# Reading a minibinder's interface with a DUF4142 protein

The target is a bacterial DUF4142 domain-containing protein, or possibly one domain of it. The starting design is a 66-residue minibinder.

Target sequence: MPAIDDLSESAKTAHRAFLDMGQSKTAHFDFLVALETKYKLGGAPGVDENRELARLLSVHDKNVQAFKAALAVVTDSEEKRLLLQLFS

Starting design: MSVAERWFERLAKTYARYATDMISILGGNGSGKEEIIDLLVDFVNEGYPDDATPEEVRQLVEEILS

Backbone model:
């Protein structure tokens, strides 16, 4: 991949953080969808289910902040432009 | 509101939260707001192609951003 290989180490770190954020988003949302399926006709999530949902959201929120911080370290405008293309 | 409708609303708000995070981060780094909206609309439609039209998704995202 020519674009990734041309990025600085800080920009590559931002790309990895983006991928990690995507994985935690999927984990959190998939669990919520499973709860919707289970309880949409009635009932409510149990204590352990609510705890796991909160844990997955917390992991994702940490990944969002890590991505934000990693992207902020990338100061070169051309590298930011290339990263935006990779994120699309 | 039915239980099912409350769950759907929760799913929609959660997805809007993800979109808001991305717009906050990418918009603050020089990306155009309209480009970010287009990316998020495409992202949602890849995940939920049968649940809403692209126009309905765009309207939801724009309402959240307003």
């Amino acid at each position: 991949m020519p674009a990734i290989d041309d990025l600085s180490e800080s920009a590559k770190t931002a790309h990895r953080a983006f991928l990690d954020m995507g994985q935690s988003k999927t984990a959190h949302f998939d669990f919520l969808v499973a709860l919707e399926t289970k309880y949409k006709l009635g009932g409510a999530p149990g204590v352990d289910e609510n705890r796991e949902l909160a844990r997955l959201l917390s992991v994702h929120d940490k990944n969002v902040q890590a991505f934000k911080a990693a992207l902020a370290v990338v100061t070169d405008s051309e590298e930011k432009r290339l990263l935006l293309q990779l994120f699309s | 509101m039915s239980v099912a409708e409350r769950w759907f609303e929760r799913l929609a708000k959660t997805y809007a939260r993800y979109a808001t995070d991305m717009i906050s981060i990418l918009g603050g780094n020089g990306s155009g707001k309209e480009e970010i909206i287009d990316l998020l609309v495409d992202f949602v439609n890849e995940g939920y192609p049968d649940d809403a039209t692209p126009e309905e998704v765009r309207q939801l995202v724009e309402e959240i951003l307003s």

The binder lays its first helix across a largely helical target surface. At one end, its Trp7, Leu11 and Thr14 cover a patch that includes target Phe29, Leu32 and Glu36. Midway, binder Tyr18 hydrogen-bonds to target His28, and binder Arg17 forms a salt bridge with target Asp61. Further along, binder Met22, Ile25 and Leu26 meet a hydrophobic surface including target Phe18, Phe67 and Phe87.

All structures and binding changes here are computed, not measured. Edits always refer to the binder, and each design is compared with the working design, the best one so far.

## 1. p.Trp7Lys

After p.Trp7Lys, the binder is predicted to bind far more loosely. The tryptophan, near the start of helix 1, rests against target Leu35, Glu36, Tyr39, Lys40 and Pro45. With lysine, the binder cannot be placed reliably, so its new contacts are unknown. A slender, charged chain is probably a poor substitute for a broad ring that spans so much surface. Trp7 stays.

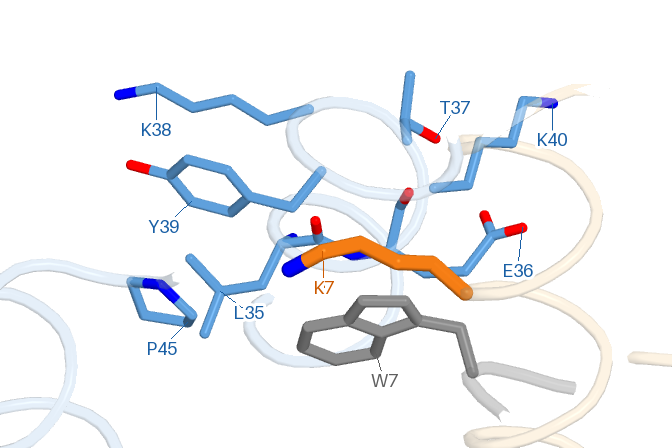
The p.Trp7Lys variant is laid onto the earlier pose, with the old side chain gray, the new one orange and target residues, including Leu35, Tyr39 and Pro45, blue. These views use one predicted model apiece and draw its polar contacts as dashes; the description keeps to bonds found in a majority of the models.

## 2. p.Ser31Tyr

Predicted binding to the target, given p.Ser31Tyr, rises sharply. The serine, in the loop after helix 1, only grazes target Leu84. Tyrosine packs against target Leu71, Lys80 and Leu84 and hydrogen-bonds to the Lys80 backbone. Nearby, the backbone of binder Asn29 gains a hydrogen bond to target Lys80, while binder Glu35 and Leu39 meet target Leu84 and Phe87, respectively. The ring seems to cover hydrophobic surface beyond serine's reach and help helix 2 engage. This becomes the working design.

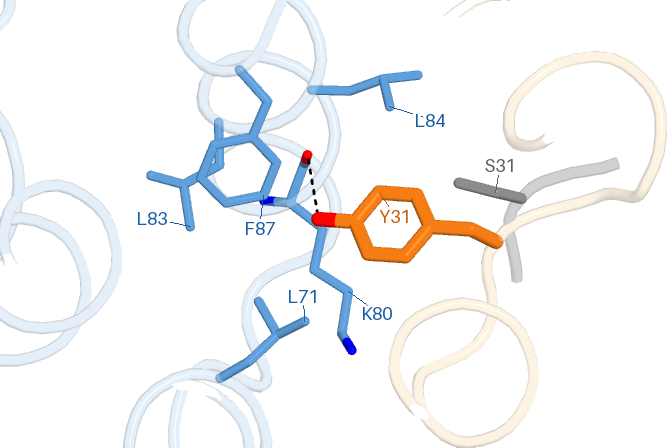
The p.Ser31Tyr edit is shown with target Leu71, Lys80 and Leu84.

## 3. p.Asp42Lys

The p.Asp42Lys variant's modelled affinity stays about level with the working design's. Aspartate at this helix 2 position has no lasting contact with the target. Lysine reaches target Ser88 and hydrogen-bonds to its backbone. That residue ends the target chain shown, where an exposed bond may offer little over bonding to water. The edit is not kept.

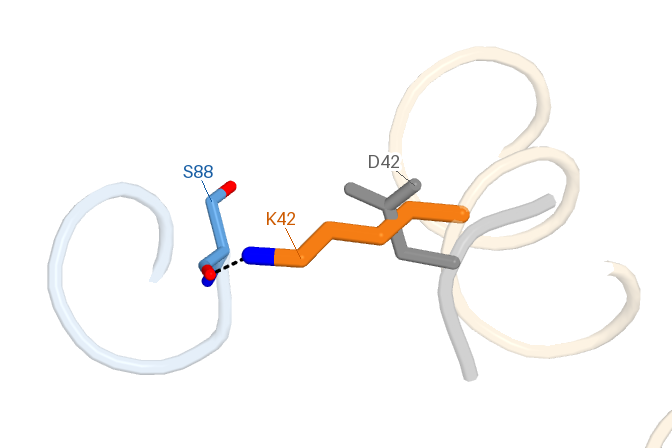
The p.Asp42Lys edit is shown beside target Ser88.

## 4. p.Glu46Trp

Under p.Glu46Trp, interaction with the target is expected to be essentially unaffected. The glutamate on helix 2 brushes target Lys25, whereas tryptophan lies against target Phe18. Aromatic packing is often useful, and the contacts do not explain why it brings no gain here. The working design keeps Glu46.

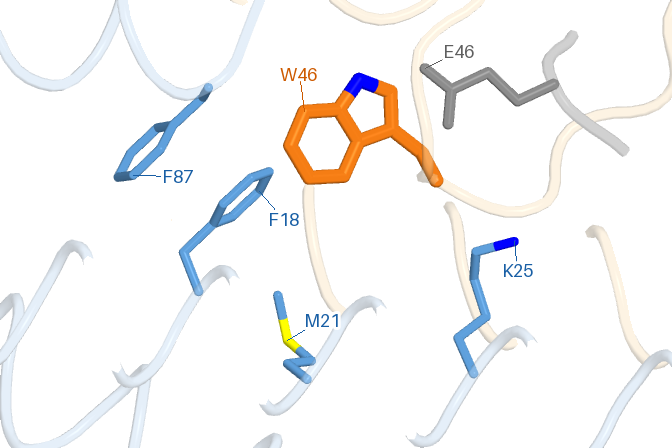
For p.Glu46Trp, the old binder is laid onto the new pose near target Phe18, Met21, Lys25 and Phe87.

## 5. p.Phe43Leu + p.Tyr48Arg

The p.Phe43Leu + p.Tyr48Arg variant's computed affinity is lower than the working design's. Binder Phe43, on helix 2, leans on target Lys25, which leucine hardly reaches. In the following loop, binder Tyr48 lies against target Phe29, while arginine finds no stable partner. Binder Trp7 also loses contact with target Lys40. Reduced packing plausibly explains the decline, but the two edits' shares cannot be separated. Neither is kept.

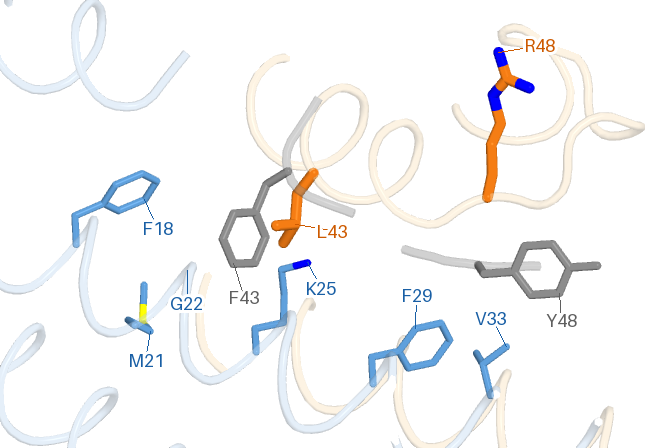
The edits p.Phe43Leu + p.Tyr48Arg appear with target residues including Lys25 and Phe29.

## 6. p.Tyr18Trp

In this binder, p.Tyr18Trp reduces predicted binding. From the middle of helix 1, tyrosine packs against target Lys25, Phe29 and His60 and hydrogen-bonds to target His28 and the backbones of Lys25 and Phe29. Tryptophan retains only the Lys25 packing. Other contacts go too, including a backbone hydrogen bond between binder Ala4 and target Lys40. The larger ring apparently cannot reproduce tyrosine's fit or polar contacts, and Tyr18 stays.

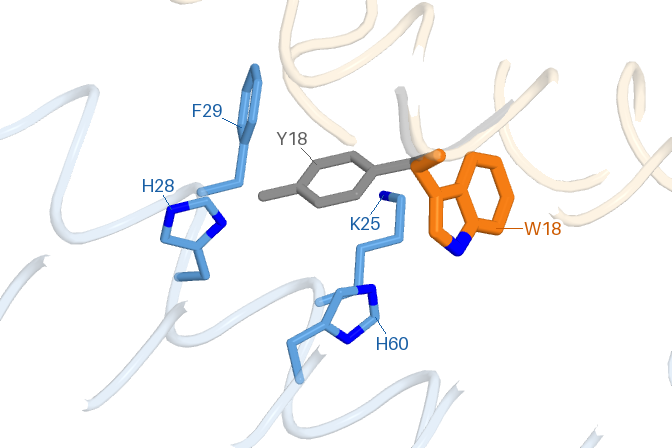
The p.Tyr18Trp edit is shown among target Lys25, His28, Phe29 and His60.

## 7. p.Ile25Glu

After p.Ile25Glu, the binder is expected to bind much more loosely. The isoleucine, late in helix 1, sits against target Phe67 and Lys68. The glutamate variant yields no trustworthy bound structure. Although a nearby lysine might seem to invite an acid, the site probably needs nonpolar packing against the phenyl ring and lysine's hydrocarbon stem. Removing water from a charge there would be costly. Ile25 stays.

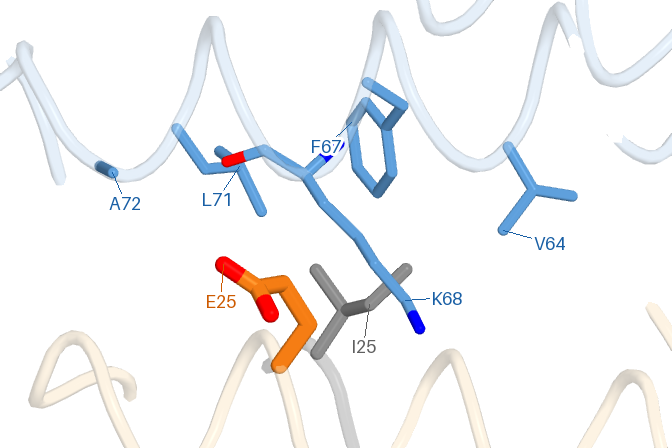
The p.Ile25Glu edit is drawn with target Val64, Phe67, Lys68 and Leu71.

## 8. p.Phe8His + p.Phe43Glu

Given p.Phe8His + p.Phe43Glu, modelled binding rises. On helix 1, Phe8 has no consistent target contact, and histidine only skims target Glu36. On helix 2, glutamate replaces phenylalanine's packing against target Lys25 with a salt bridge. Binder Tyr18 also gains packing with target His28, and binder Tyr48 with target Lys25. Charge pairing is an appealing explanation, but neither edit is tested alone, so the gain belongs to the pair. Both enter the working design.

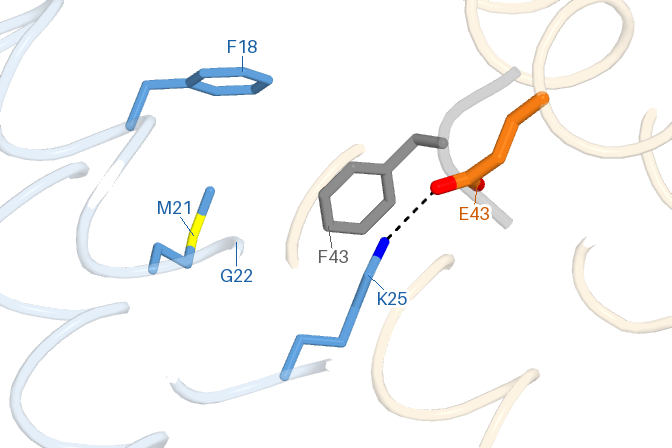
The p.Phe43Glu edit is shown with target Phe18, Met21 and Lys25.

## 9. p.Leu11Tyr

The p.Leu11Tyr variant's predicted affinity sinks below the working design's. Leucine on helix 1 nestles among target Phe29, Leu32, Val33 and Glu36. Tyrosine keeps these partners and adds a hydrogen bond to Glu36. However, binder Trp7 trades target Tyr39 for Leu32, and binder Ala4 loses its bond to target Lys40. The extra bulk may shift the start of the helix enough to outweigh the new bond. Leu11 stays.

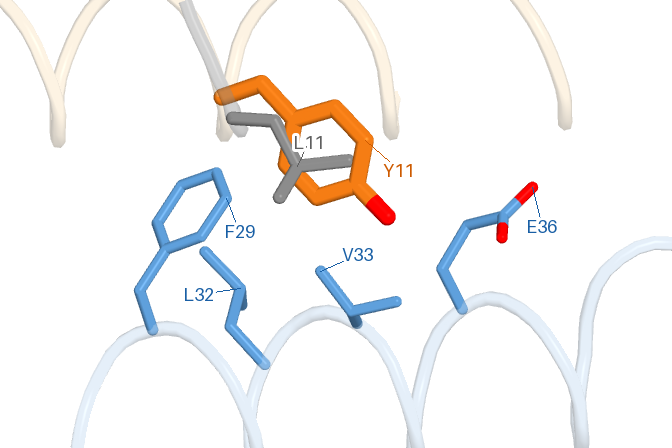
The p.Leu11Tyr edit appears among target Phe29, Leu32, Val33 and Glu36.

## 10. p.Leu11Phe + p.Gly30Glu

Under p.Leu11Phe + p.Gly30Glu, interaction is predicted to be disfavoured. Of leucine's partners, phenylalanine keeps only target Phe29. Binder Trp7 moves from target Leu35 and Tyr39 to Phe29 and Val33, and binder Ala4 again loses its backbone bond. At loop position 30, glycine and glutamate both make only glancing contact with target Lys80. The pattern suggests another ill-fitting ring at position 11, though losing glycine's flexibility could also matter. Both edits are set aside.

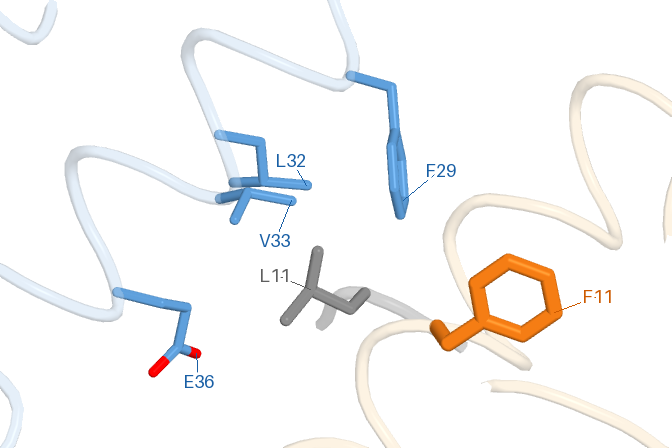
The p.Leu11Phe edit is drawn with target Phe29, Leu32, Val33 and Glu36.

## 11. p.Tyr18Phe

Compared with the working design, the p.Tyr18Phe variant has a far lower computed affinity. The edit removes just a hydroxyl group, yet the hydrogen bonds to target His28 and the Phe29 backbone vanish, along with packing against both residues. The ring now lies against target Met21, Lys25 and His60, and binder Thr14 also loses target Phe29. Together with the tryptophan result, this suggests that the hydroxyl holds the helix in position. Tyr18 stays.

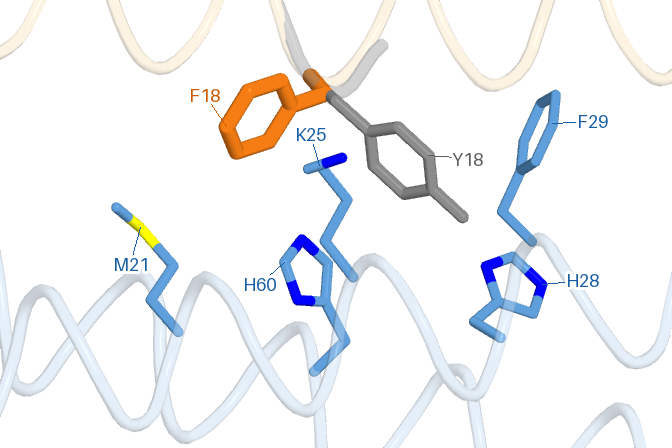
The p.Tyr18Phe edit is shown with target Met21, Lys25, His28, Phe29 and His60.

## 12. p.Asn29Ser

In this binder, p.Asn29Ser does not appreciably alter predicted binding. At the end of helix 1, both residues touch target Leu71 and hydrogen-bond through their own backbone to target Lys80. A backbone bond needs no particular side chain, which probably explains the tolerance. The working design keeps Asn29.

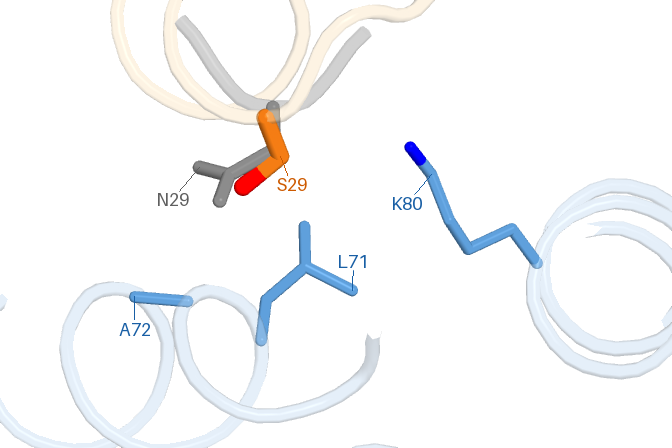
The p.Asn29Ser edit appears near target Leu71, Ala72 and Lys80.

## 13. p.Pro49Met

After p.Pro49Met, the binder is expected to bind much as before. The loop proline rests on target Phe29, and the longer methionine reaches target Lys25 as well. Meanwhile, binder Tyr48 loses target Lys25, binder Leu11 loses target Val33, and binder Ala4 loses its backbone bond. Gains and losses may roughly cancel, and the edit is not carried forward.

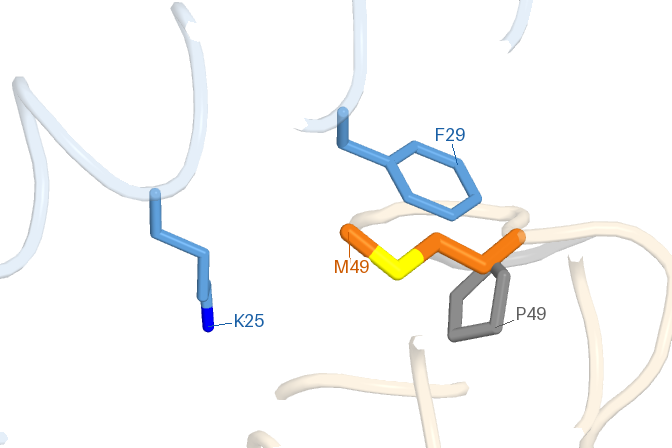
The p.Pro49Met edit is shown beside target Lys25 and Phe29.

## 14. p.Gly28Asp

Given p.Gly28Asp, computed binding stays about level. Neither glycine nor aspartate, near the end of helix 1, holds a contact with the target, so the added charge presumably has little to act on. The bond from binder Ala4 to target Lys40 disappears here too, a hint that its loss alone does not explain the earlier declines. Gly28 stays.

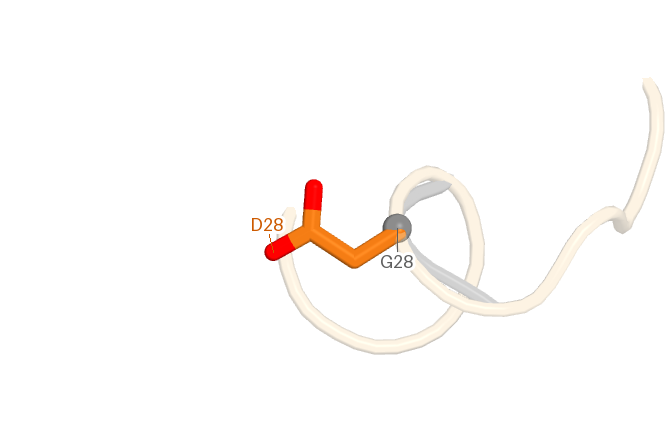
The p.Gly28Asp edit is shown with no target residue close enough to draw.

## 15. p.Tyr15Trp + p.Tyr31Met

The p.Tyr15Trp + p.Tyr31Met variant's modelled affinity sinks far below the working design's. On helix 1, tryptophan packs against target Phe29, which binder Tyr15 only brushes. In the loop, methionine keeps target Leu84 but gives up tyrosine's packing with target Leu71 and Lys80 and its hydrogen bond. Binder Asn29 rearranges against target Lys80, while binder Met22 and Glu35 lose target Phe18 and Leu84, respectively. Design 2 makes the loss of Tyr31 the likelier cause, although Trp15 may contribute. Neither edit is kept.

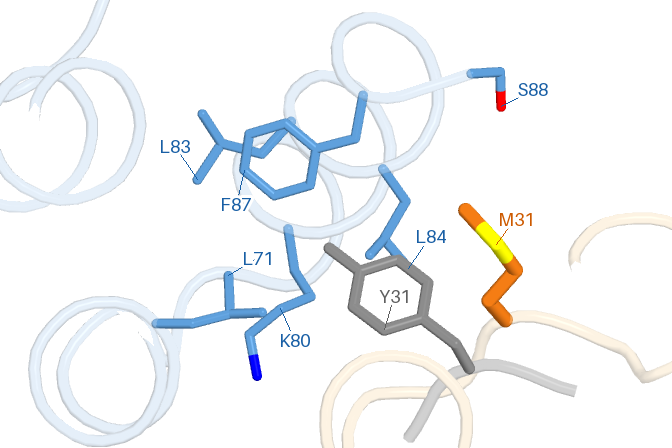
The p.Tyr31Met edit is drawn with target Leu71, Lys80 and Leu84.

## 16. p.Val3Ala + p.Leu39Ile

Under p.Val3Ala + p.Leu39Ile, predicted interaction is largely unaffected. At the start of helix 1, valine's packing against target Lys40 gives way to alanine's faint contacts with target Tyr39, Lys40 and Gly42. On helix 2, isoleucine keeps target Phe87 and exchanges Ser88 for Leu84. Both edits preserve nonpolar character, which may suffice, though opposing effects could also cancel. The working design is unchanged.

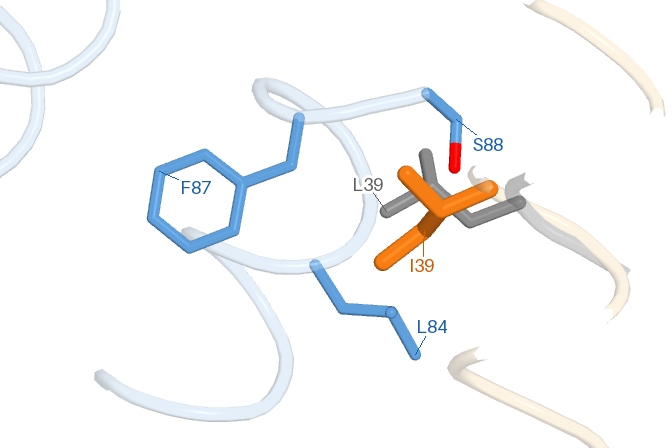
The p.Leu39Ile edit appears with target Leu84, Phe87 and Ser88.

## 17. p.Val3Asn

The p.Val3Asn variant's computed affinity seems about the same as the working design's. Asparagine preserves valine's contact with target Lys40 and adds hydrogen bonds to the backbones of target Tyr39 and Gly43. At the tip of the binder's helix, water probably competes for these groups, leaving little net benefit. Val3 stays.

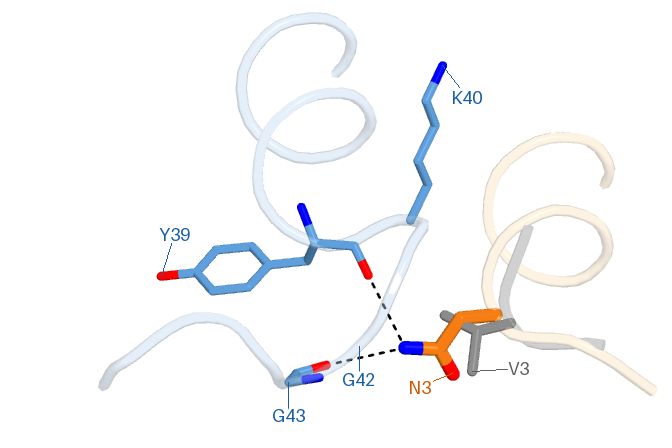
The p.Val3Asn edit is shown with target Tyr39, Lys40, Gly42 and Gly43.

## 18. p.Leu11Arg + p.Tyr18Glu

In this binder, p.Leu11Arg + p.Tyr18Glu reduces modelled binding. Arginine keeps leucine's packing partners and adds a salt bridge to target Glu36. Glutamate, further along helix 1, still meets target Lys25 and His60 but lacks tyrosine's packing and hydrogen bonds with target His28 and Phe29. That loss fits the other position 18 results, but arginine's own effect, helpful or harmful, cannot be isolated. Both edits are dropped.

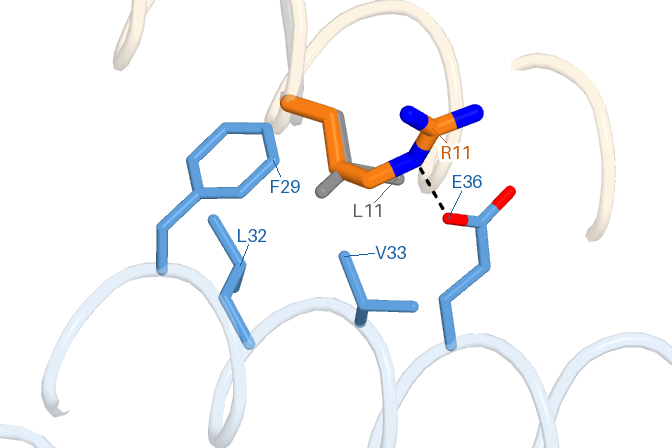
The p.Leu11Arg edit appears among target Phe29, Leu32, Val33 and Glu36.

## 19. p.Asp51Tyr

After p.Asp51Tyr, the binder is predicted to bind more tightly. The loop aspartate has no settled target contact, whereas tyrosine lies against target Phe29 and hydrogen-bonds to target Glu36. Binder Tyr18 regains a bond to the target's Lys25 backbone, although binder Tyr48 loses target Lys25 and binder Pro49 loses target Phe29. Tyrosine seems to suit this mixed surface by offering a ring to the phenylalanine and a hydrogen-bond donor to the acid. The edit is kept.

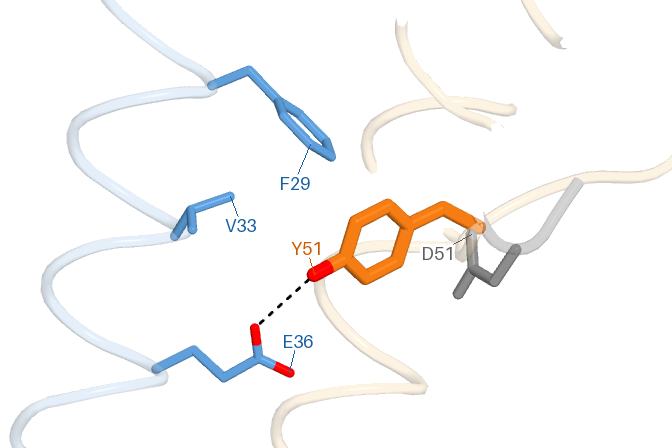
The p.Asp51Tyr edit is shown with target Phe29, Val33 and Glu36.

## What this target wants from a binder

The best design overall is design 19, which carries p.Phe8His + p.Ser31Tyr + p.Phe43Glu + p.Asp51Tyr. Its interface is modelled with confidence, and its predicted binding is far stronger than the starting design's.

Final design: MSVAERWHERLAKTYARYATDMISILGGNGYGKEEIIDLLVDEVNEGYPDYATPEEVRQLVEEILS

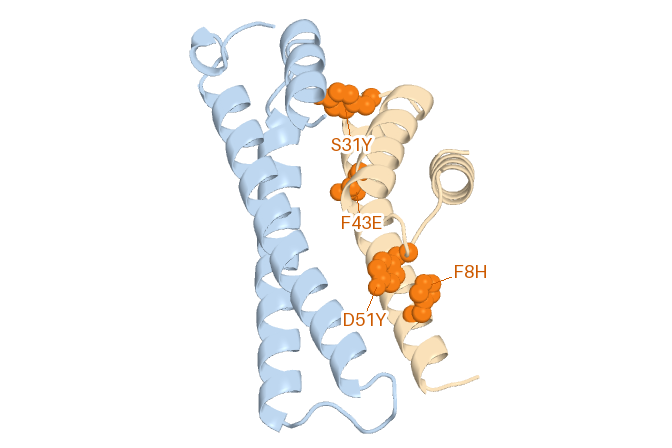
The final complex shows the target in pale blue and the binder in pale orange, with side chains that differ from the start as orange spheres.

Along binder helix 1, the predictions favor a broad aromatic ring at position 7, leucine at 11, tyrosine with its hydroxyl at 18, and a nonpolar side chain such as isoleucine at 25. In the loops, they favor tyrosines that both pack and hydrogen-bond: Tyr31 beside target Leu71, Lys80 and Leu84, and Tyr51 beside target Phe29 and Glu36. They also favor glutamate at binder position 43, facing target Lys25, at least in combination with binder His8.

The predictions argue against lysine at binder position 7, glutamate at 25, aromatic bulk at 11, and giving up Tyr18 or Tyr31. Extra contacts at positions 3, 42, 46 and 49 bring no clear benefit. What they reward most consistently is a side chain that complements nearby target chemistry while leaving helix 1 well seated.